The target was an addiction module toxin of the HicA family, from the Parcubacteria group.

Target sequence: MPRFGRKVFSGEETVKILVKHFGFETVKTKGSHVKCRKEVDGRRITTIVPQHKELAPGTFLSALDLAEVTKEKFLIVANKKRK

Starting antibody Fv (VH and VL, each numbered sequentially): VH: DVQLQESGPSLVKPSQTLSLTCSVTGDSISSGRWSWIRKFPGNRLEYMGYVESGGDTEYNPSLKSRISITRDTSKNQYYLDLNSVTTEDTATYYCANLARFYWGQGTLVTVSA VL: DIVLTQSPATLSVTPGNSVSLSCRASQSVSGLLHWYQQKSHESPRLLIKYGDDLASGIPSRFRGRGRGTRFRLSINSVETEDFGMYFCQQMLSGLSTFGGGTKLEIK

Computed backbone of the complex, before any changes:
């Protein structure tokens, strides 16, 4: 498959996409992690994204799982951003 | 159509508490992050702090001993209390939801003897 | 605290000429940087979202660029209504911060 479907995301890219496209806001940030949070029907959804230049696949997927964002939806939005 | 409107006194004496209200229409303040920002006469903007869902707050460290931001979700209003003001607190005060890019019109508060 | 340093502090320009305003962050803001215009006695007007997205209703002569710690706002062919203050703002930290501003004035 073309190289576009195999991109490794940085922590910074992941945070930007979550905030810009998935309704998250950052919470007090310290050290090498950014905590992102949103409210859905009175429930708080929280994820934590390490600020590595390349997120390991497991780390990336765990951040999305905690965000309740599927990889498929994330990639659709991320590909629009690269246009 | 979302609107934020500041209200309160335009003149406050030194050492008193500056109290402002932000009335929000067109959106509920029960979720999201609702902020106060001020602009000093020299055009410098300062982010003062916010209240968000559950009543949680975070304040600019420079104001932390003097500032309180609260809300009343039944009135869809949130509030700024700034204690022990001096003339250096003279500014235009804005309520805002920065994640949604909404700003109030601003209200000038002058602190003067 | 994330400090935003804007330069120049004042920029004098003849209408019709182009300008570029700079905003440098003390650390990366993950592209969560916005640009506002503020005229006297008005609320800030959003120009650019997320470093490079033109806000609704903003003329295409405004352009944002940048990532990481370095951001620029360009105005091609400045018009008389463009004079005023310009601020950058970061939204990465829980508390947002603003740059010191650039005043755009007629030469």
């Amino acid at each position: 498959m073309p190289r576009f479907g195999r991109k490794v995301f940085s922590g910074e890219e992941t945070v930007k996409i979550l905030v810009k496209h998935f309704g998250f806001e950052t919470v007090k940030t310290k050290g090498s992690h950014v905590k992102c949070r949103k409210e859905v029907d009175g429930r708080r959804i929280t994820t934590i994204v390490p600020q590595h230049k390349e997120l390991a696949p497991g780390t990336f997927l765990s951040a999305l799982d905690l965000a309740e964002v599927t990889k498929e939806k994330f990639l659709i939005v991320a590909n629009k951003k690269r246009k | 159509d979302v609107q934020l409107q500041e209200s309160g006194p335009s003149l406050v004496k030194p050492s008193q508490t500056l109290s402002l209200t932000c009335s929000v229409t067109g959106d509920s303040i029960s979720s999201g992050r609702w902020s106060w920002i001020r602009k000093f006469p020299g055009n410098r903007l300062e982010y003062m702090g916010y209240v968000e869902s559950g009543g949680d707050t975070e304040y600019n460290p420079s104001l932390k001993s003097r500032i309180s931001i609260t809300r009343d979700t039944s009135k869809n209003q949130y509030y700024l209390d700034l204690n022990s003001v001096t003339t250096e607190d003279t500014a235009t005060y804005y309520c805002a939801n920065l994640a949604r890019f909404y700003w109030g019109q601003g209200t000038l508060v002058t602190v003067s003897a | 605290d994330i400090v935003l340093t804007q330069s120049p502090a004042t920029l004098s320009v003849t209408p019709g000429n182009s300008v570029s305003l700079s905003c440098r962050a003390s650390q990366s803001v993950s592209g969560l940087l916005h640009w506002y215009q503020q005229k006297s006695h008005e609320s800030p007007r959003l120009l650019i979202k997320y470093g490079d997205d033109l806000a609704s209703g903003i003329p295409s002569r405004f352009r944002g660029r940048g990532r990481g710690t370095r951001f620029r706002l360009s105005i091609n062919s400045v018009e008389t209504e463009d004079f005023g203050m310009y601020f950058c703002q970061q939204m990465l930290s829980g508390l947002s911060t603003f740059g010191g501003g650039t005043k755009l004035e007629i030469k």

All structures and binding effects described here were computed, not measured.

Variant 1 changed E to K at VH position 58, S to N at VL position 28 and L to G at VL position 32. It was predicted to bind far worse than its parent, the starting design, and could not be placed reliably. VH E58 had lain against target K28, VL S28 had hydrogen-bonded to target E12, and VL L32 had covered target K16 and V19. Charge repulsion and lost hydrophobic contact may both have hurt.

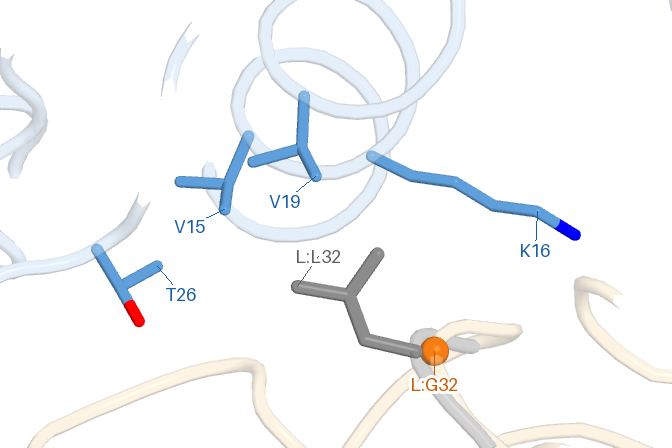
L to G at VL position 32 on the parent's pose, with the old side chain gray, the new residue orange and target V15, K16, V19 and T26 blue. These views use one predicted model apiece and draw its polar contacts as dashes; the discussion ignores those that don't recur across predictions.

Variant 2, with R to F at VH position 33 and S to Y at VL position 30, was expected to bind far less tightly than the parent. Its orientation was uncertain. Phenylalanine could not replace the arginine's salt bridge to target E25 or hydrogen bond to the target T26 backbone, and tyrosine may have crowded target E12 and V15.

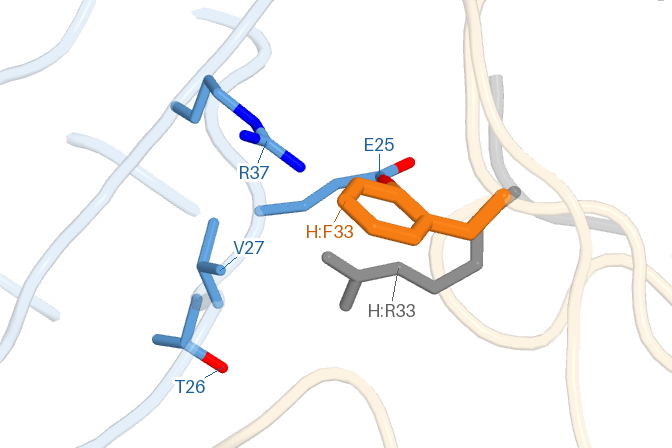
R to F at VH position 33, near target E25, T26, V27 and R37.

Variant 3 changed E to H at VH position 58 and G to L at VL position 31. The prediction put it far behind the parent, with no dependable complex. Losing the acid beside target K28, or adding bulk where glycine had grazed target K16, could have been responsible.

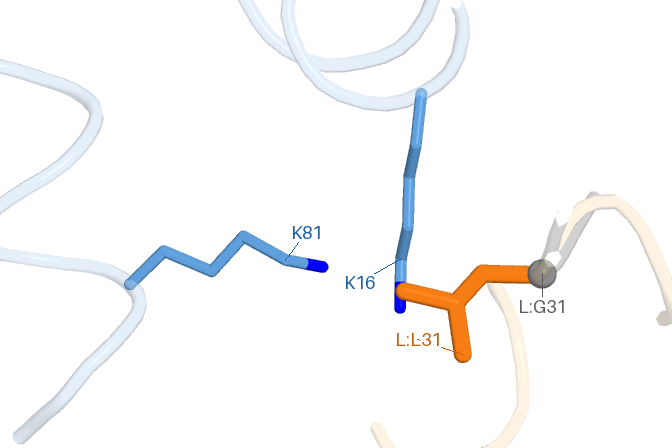
G to L at VL position 31 on the parent's pose, near target K16 and K81.

Variant 4 carried S to H at VH position 31 and G to D at VL position 31. Computationally, it bound very unfavorably compared with the parent and found no clear position. The old residues had only brushed target E39 and K16, respectively, so the contacts did not explain the drop.

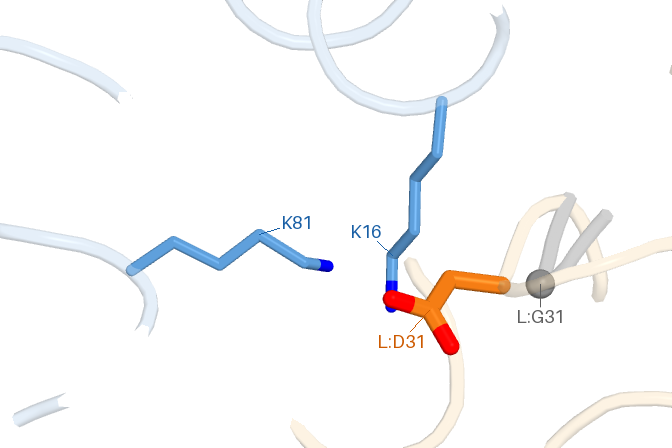
G to D at VL position 31 on the parent's pose, near target K16 and K81.

In variant 5, E to D at VH position 58 and S to N at VL position 93 strengthened the modelled interface, making this the new parent. The shorter acid formed a salt bridge with target K28, and a faint contact at VL position 93 became a backbone hydrogen bond to target T26. Either could have supplied the gain.

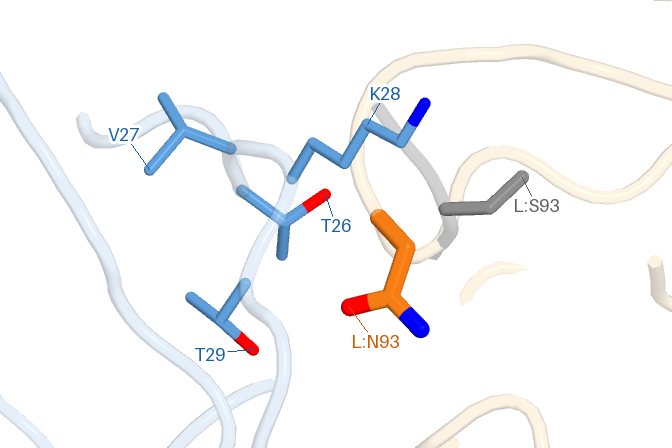
S to N at VL position 93, beside target T26 through T29.

Variant 6 changed D to S at VH position 58 and, in VL, G to N at position 31, L to M at 32 and Y to F at 50. This left a far weaker predicted binder with no settled placement. Serine gave up the salt bridge to target K28, and the VL changes may have disturbed the fit along the target helix bearing K16, V19 and K20.

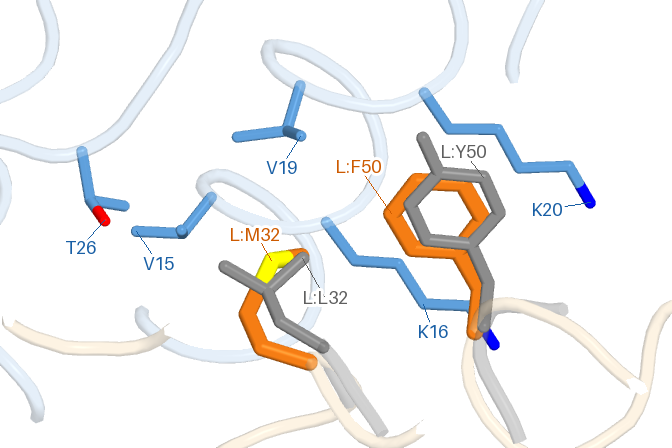
Y to F at VL position 50 and L to M at VL position 32 on the parent's pose, near target K16, V19 and K20.

Variant 7, with R to H at VH position 100, D to I at VL position 53 and G to D at VL position 94, was predicted to bind far worse. No trustworthy complex emerged. Isoleucine could not keep the salt bridge to target K20, and aspartate may have fitted poorly where glycine had skimmed target T26 through K28.

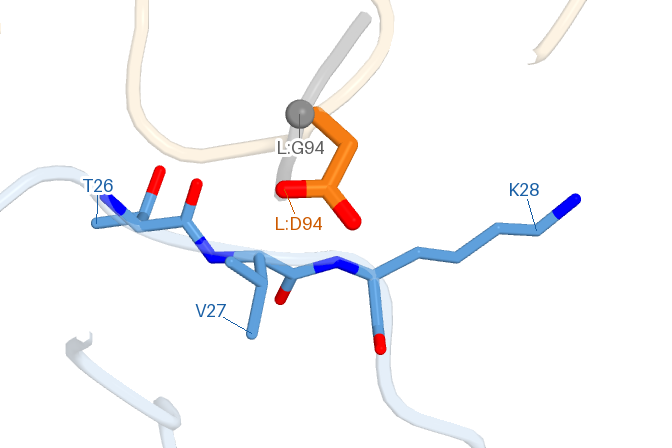
G to D at VL position 94 on the parent's pose, beside target T26, V27 and K28.

Variant 8 changed G to Q at VH position 54 and L to Y at VL position 92. It was expected to bind about as well as the parent, which was retained. Glutamine only grazed target R44. Tyrosine kept leucine's contact with target V34 and made a backbone hydrogen bond to target T26, apparently an even exchange.

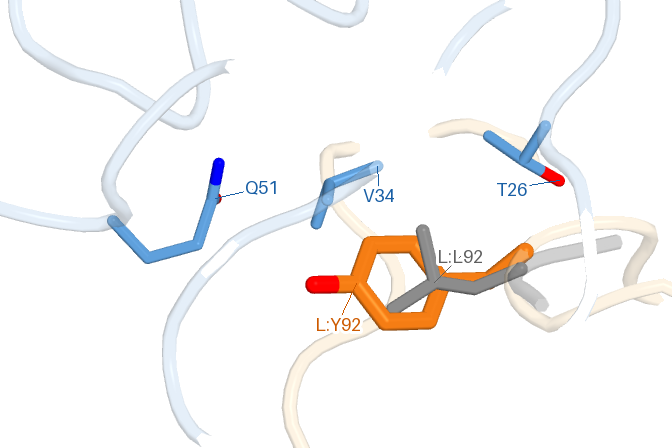
L to Y at VL position 92, near target T26, V34 and Q51.

Variant 9 combined S to T at VH position 31, R to G at VH position 33, Y to W at VL position 50 and D to P at VL position 53. It came out far behind the parent in the prediction, its placement unresolved. Removing the salt-bridge partners of target E25 and K20 was a likely cause.

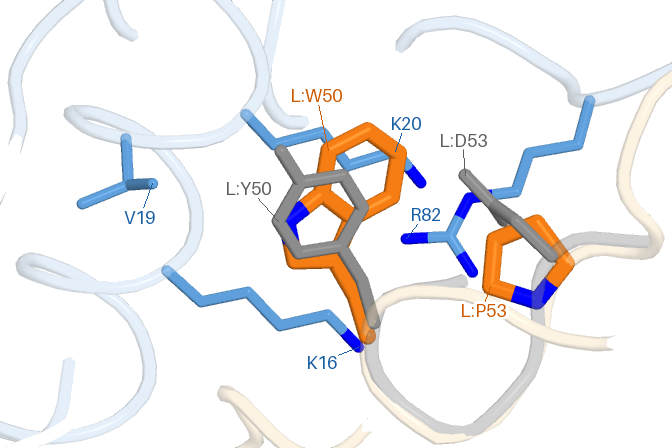
Y to W at VL position 50 and D to P at VL position 53 on the parent's pose, near target K16, V19 and K20.

Variant 10 carried G to S at VH position 32 and N to T at VL position 93. Computationally, it bound less favorably than the parent. Serine gained a hydrogen bond to target E25, but threonine lost the backbone bond to target T26. The salt bridges from VH R33 to target E25 and VH D56 to target R44 also disappeared, and these losses probably outweighed the gain.

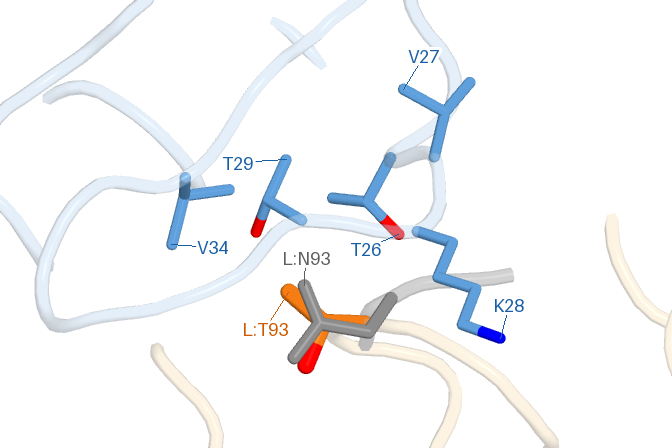
N to T at VL position 93, near target T26 through T29 and V34.

In variant 11, G to Q at VH position 54 and N to T at VL position 93 left the modelled interface about as strong, and the parent stayed. The backbone bond to target T26 was lost again, but the salt bridges survived. This pointed to VH S32, in that background, as the likelier cause of variant 10's decline.

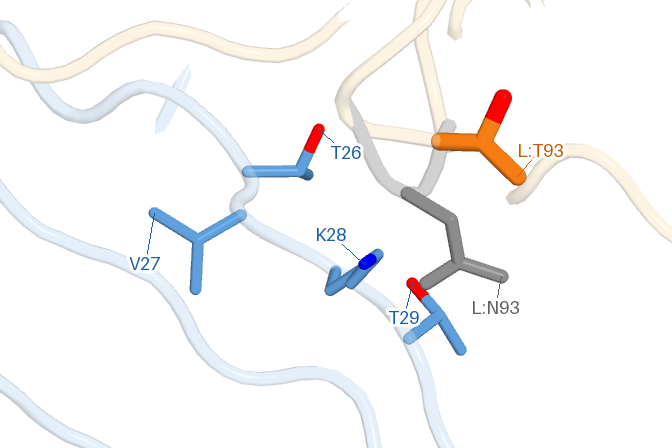
N to T at VL position 93, beside target T26 through T29.

Variant 12 changed D to Q at VH position 56, S to H at VL position 30 and L to M at VL position 32. The result was a far weaker predicted binder of uncertain orientation. Glutamine lacked the charge that had paired with target R44, and histidine may have been too large for serine's place among target E12, V15 and Q51.

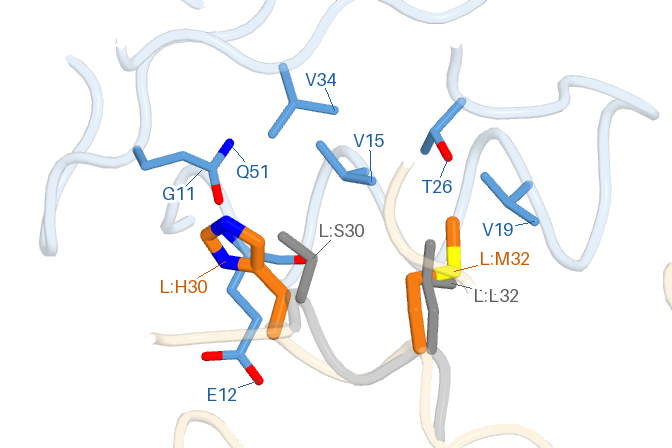
S to H at VL position 30 and L to M at VL position 32 on the parent's pose, near target E12, V15, V19 and Q51.

Variant 13 combined R to K at VH position 33, G to Q at VH position 54, S to G at VL position 30 and N to T at VL position 93. It was predicted to bind better and became the parent. Lysine lay against target E25 and V27, with backbone hydrogen bonding to E25 and T26. It gave up arginine's salt bridge but avoided its close approach to the like-charged target R37, perhaps easing repulsion. VH Q54 hydrogen-bonded to target R44, VL T93 kept the backbone bond to target T26, and VL G30 only brushed target E12. No single change could be credited.

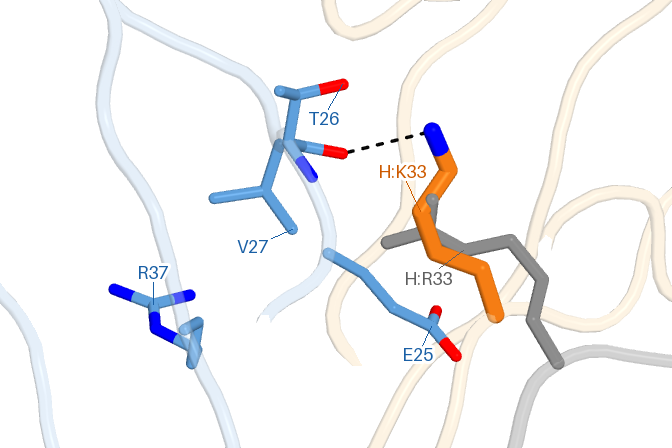
R to K at VH position 33, near target E25, T26, V27 and R37.

Variant 14 changed Y to E at VH position 50, D to G at VH position 58, S to E at VL position 28 and Y to H at VL position 50. It was expected to bind far less tightly and gave no reliable complex. The VH residues had contacted target V27 and K28, and VL Y50 had rested on target K20. Besides disturbing these, the variant probably set VL E28 against the like-charged target E12.

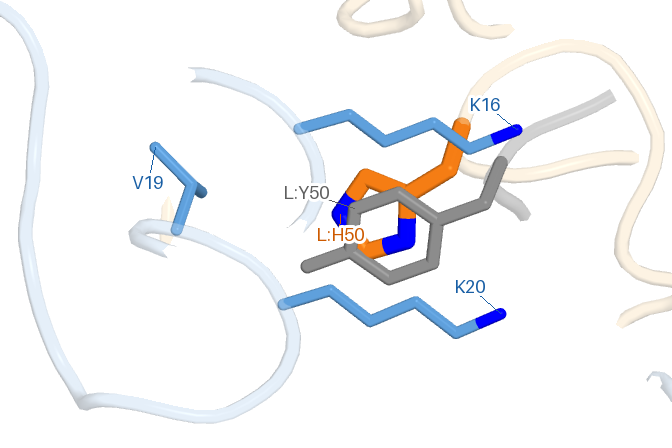
Y to H at VL position 50, near target K16, V19 and K20.

Variant 15, with G to S at VH position 32 and L to Y at VL position 92, came out ahead in the prediction and became the parent. Serine hydrogen-bonded to target E25. Tyrosine extended leucine's reach from target V15 and V34 to E12 and Q51, hydrogen-bonding to the latter. Neither change had been part of a gain before, so the nearby VH K33 and VL G30 may have made room for them.

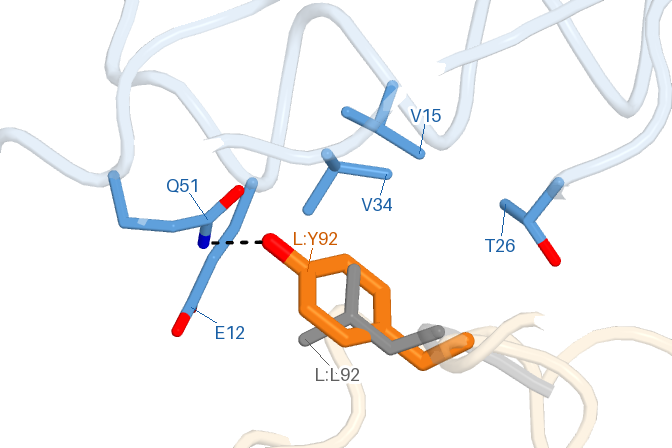
L to Y at VL position 92, among target E12, V15, T26, V34 and Q51.

Variant 16 carried, all in VL, Y to E at position 50, M to N at 91 and G to R at 94. Computationally, it bound far less favorably and could not be positioned with certainty. Likely costs were losing the aromatic ring against target K20 and putting a long, positive side chain near target K28.

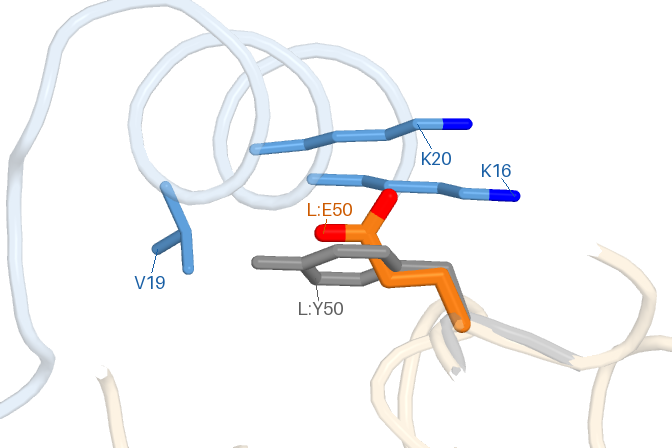
Y to E at VL position 50 on the parent's pose, near target K16, V19 and K20.

Variant 17 changed, again in VL, D to S at position 52, M to S at 91 and G to A at 94. These strengthened the modelled interface and were carried forward. Alanine's methyl group settled against target V27, a plausible hydrophobic gain, though it was not tested alone. VL S91 kept the backbone bond to target T26, and VL position 52 made no consistent contact before or after.

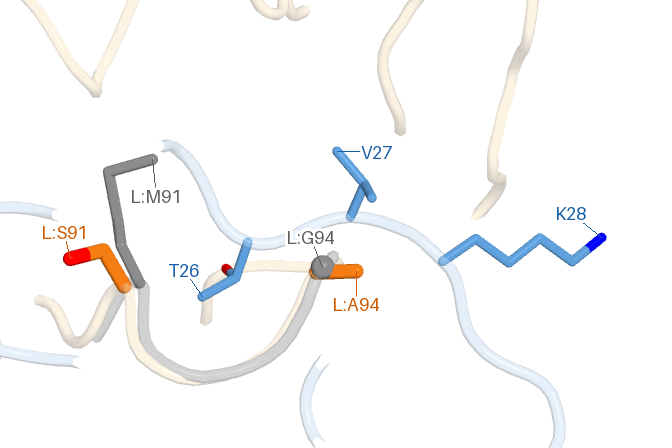
G to A at VL position 94 and M to S at VL position 91, beside target T26, V27 and K28.

In variant 18, K to F at VH position 33 and Q to D at VH position 54 left a far weaker predicted binder with no clear placement. As in variant 2, phenylalanine could not offer a side-chain hydrogen bond to the target T26 backbone. Aspartate might have attracted target R44, but may have been too short to reproduce glutamine's contact with it.

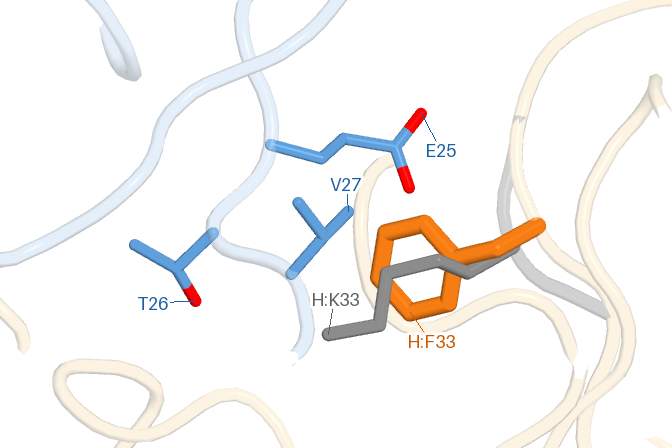
K to F at VH position 33 on the parent's pose, near target E25, T26 and V27.

Variant 17 was the best design overall, with a confidently modelled interface and far better predicted binding than the start. It accumulated the changes of variants 5, 13, 15 and 17, with VL position 93 ending as threonine.

Final sequence: VH: DVQLQESGPSLVKPSQTLSLTCSVTGDSISSSKWSWIRKFPGNRLEYMGYVESQGDTDYNPSLKSRISITRDTSKNQYYLDLNSVTTEDTATYYCANLARFYWGQGTLVTVSA VL: DIVLTQSPATLSVTPGNSVSLSCRASQSVGGLLHWYQQKSHESPRLLIKYGSDLASGIPSRFRGRGRGTRFRLSINSVETEDFGMYFCQQSYTALSTFGGGTKLEIK

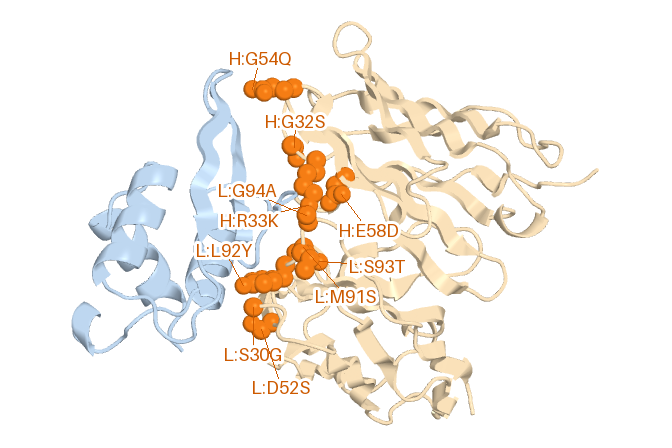
The final complex, with the target pale blue, the binder pale orange and side chains that differ from the start as orange spheres.

The predictions favored acids facing the target's basic residues: VH E52 and D56 at target R37 and R44, VH D58 near target K28, and VL D53 at target K20. Polar VH S32, S53 and Q54 supplied hydrogen bonds to target E25, E39 and R44, alongside a flexible lysine at VH position 33. VL positions 91 to 93 held target T26 through backbone bonds and accepted several side chains. Hydrophobic contact came from VL Y92 on target V15 and V34, VL A94 on target V27, and VL L32 and Y50 along the target helix.

The predictions disfavored variants that removed interface acids, put phenylalanine or glycine at VH position 33, replaced VL L32 or Y50, enlarged VL positions 30 or 31, or placed a charge at VL position 94. Those changes always came with others, so their individual costs remained inferences.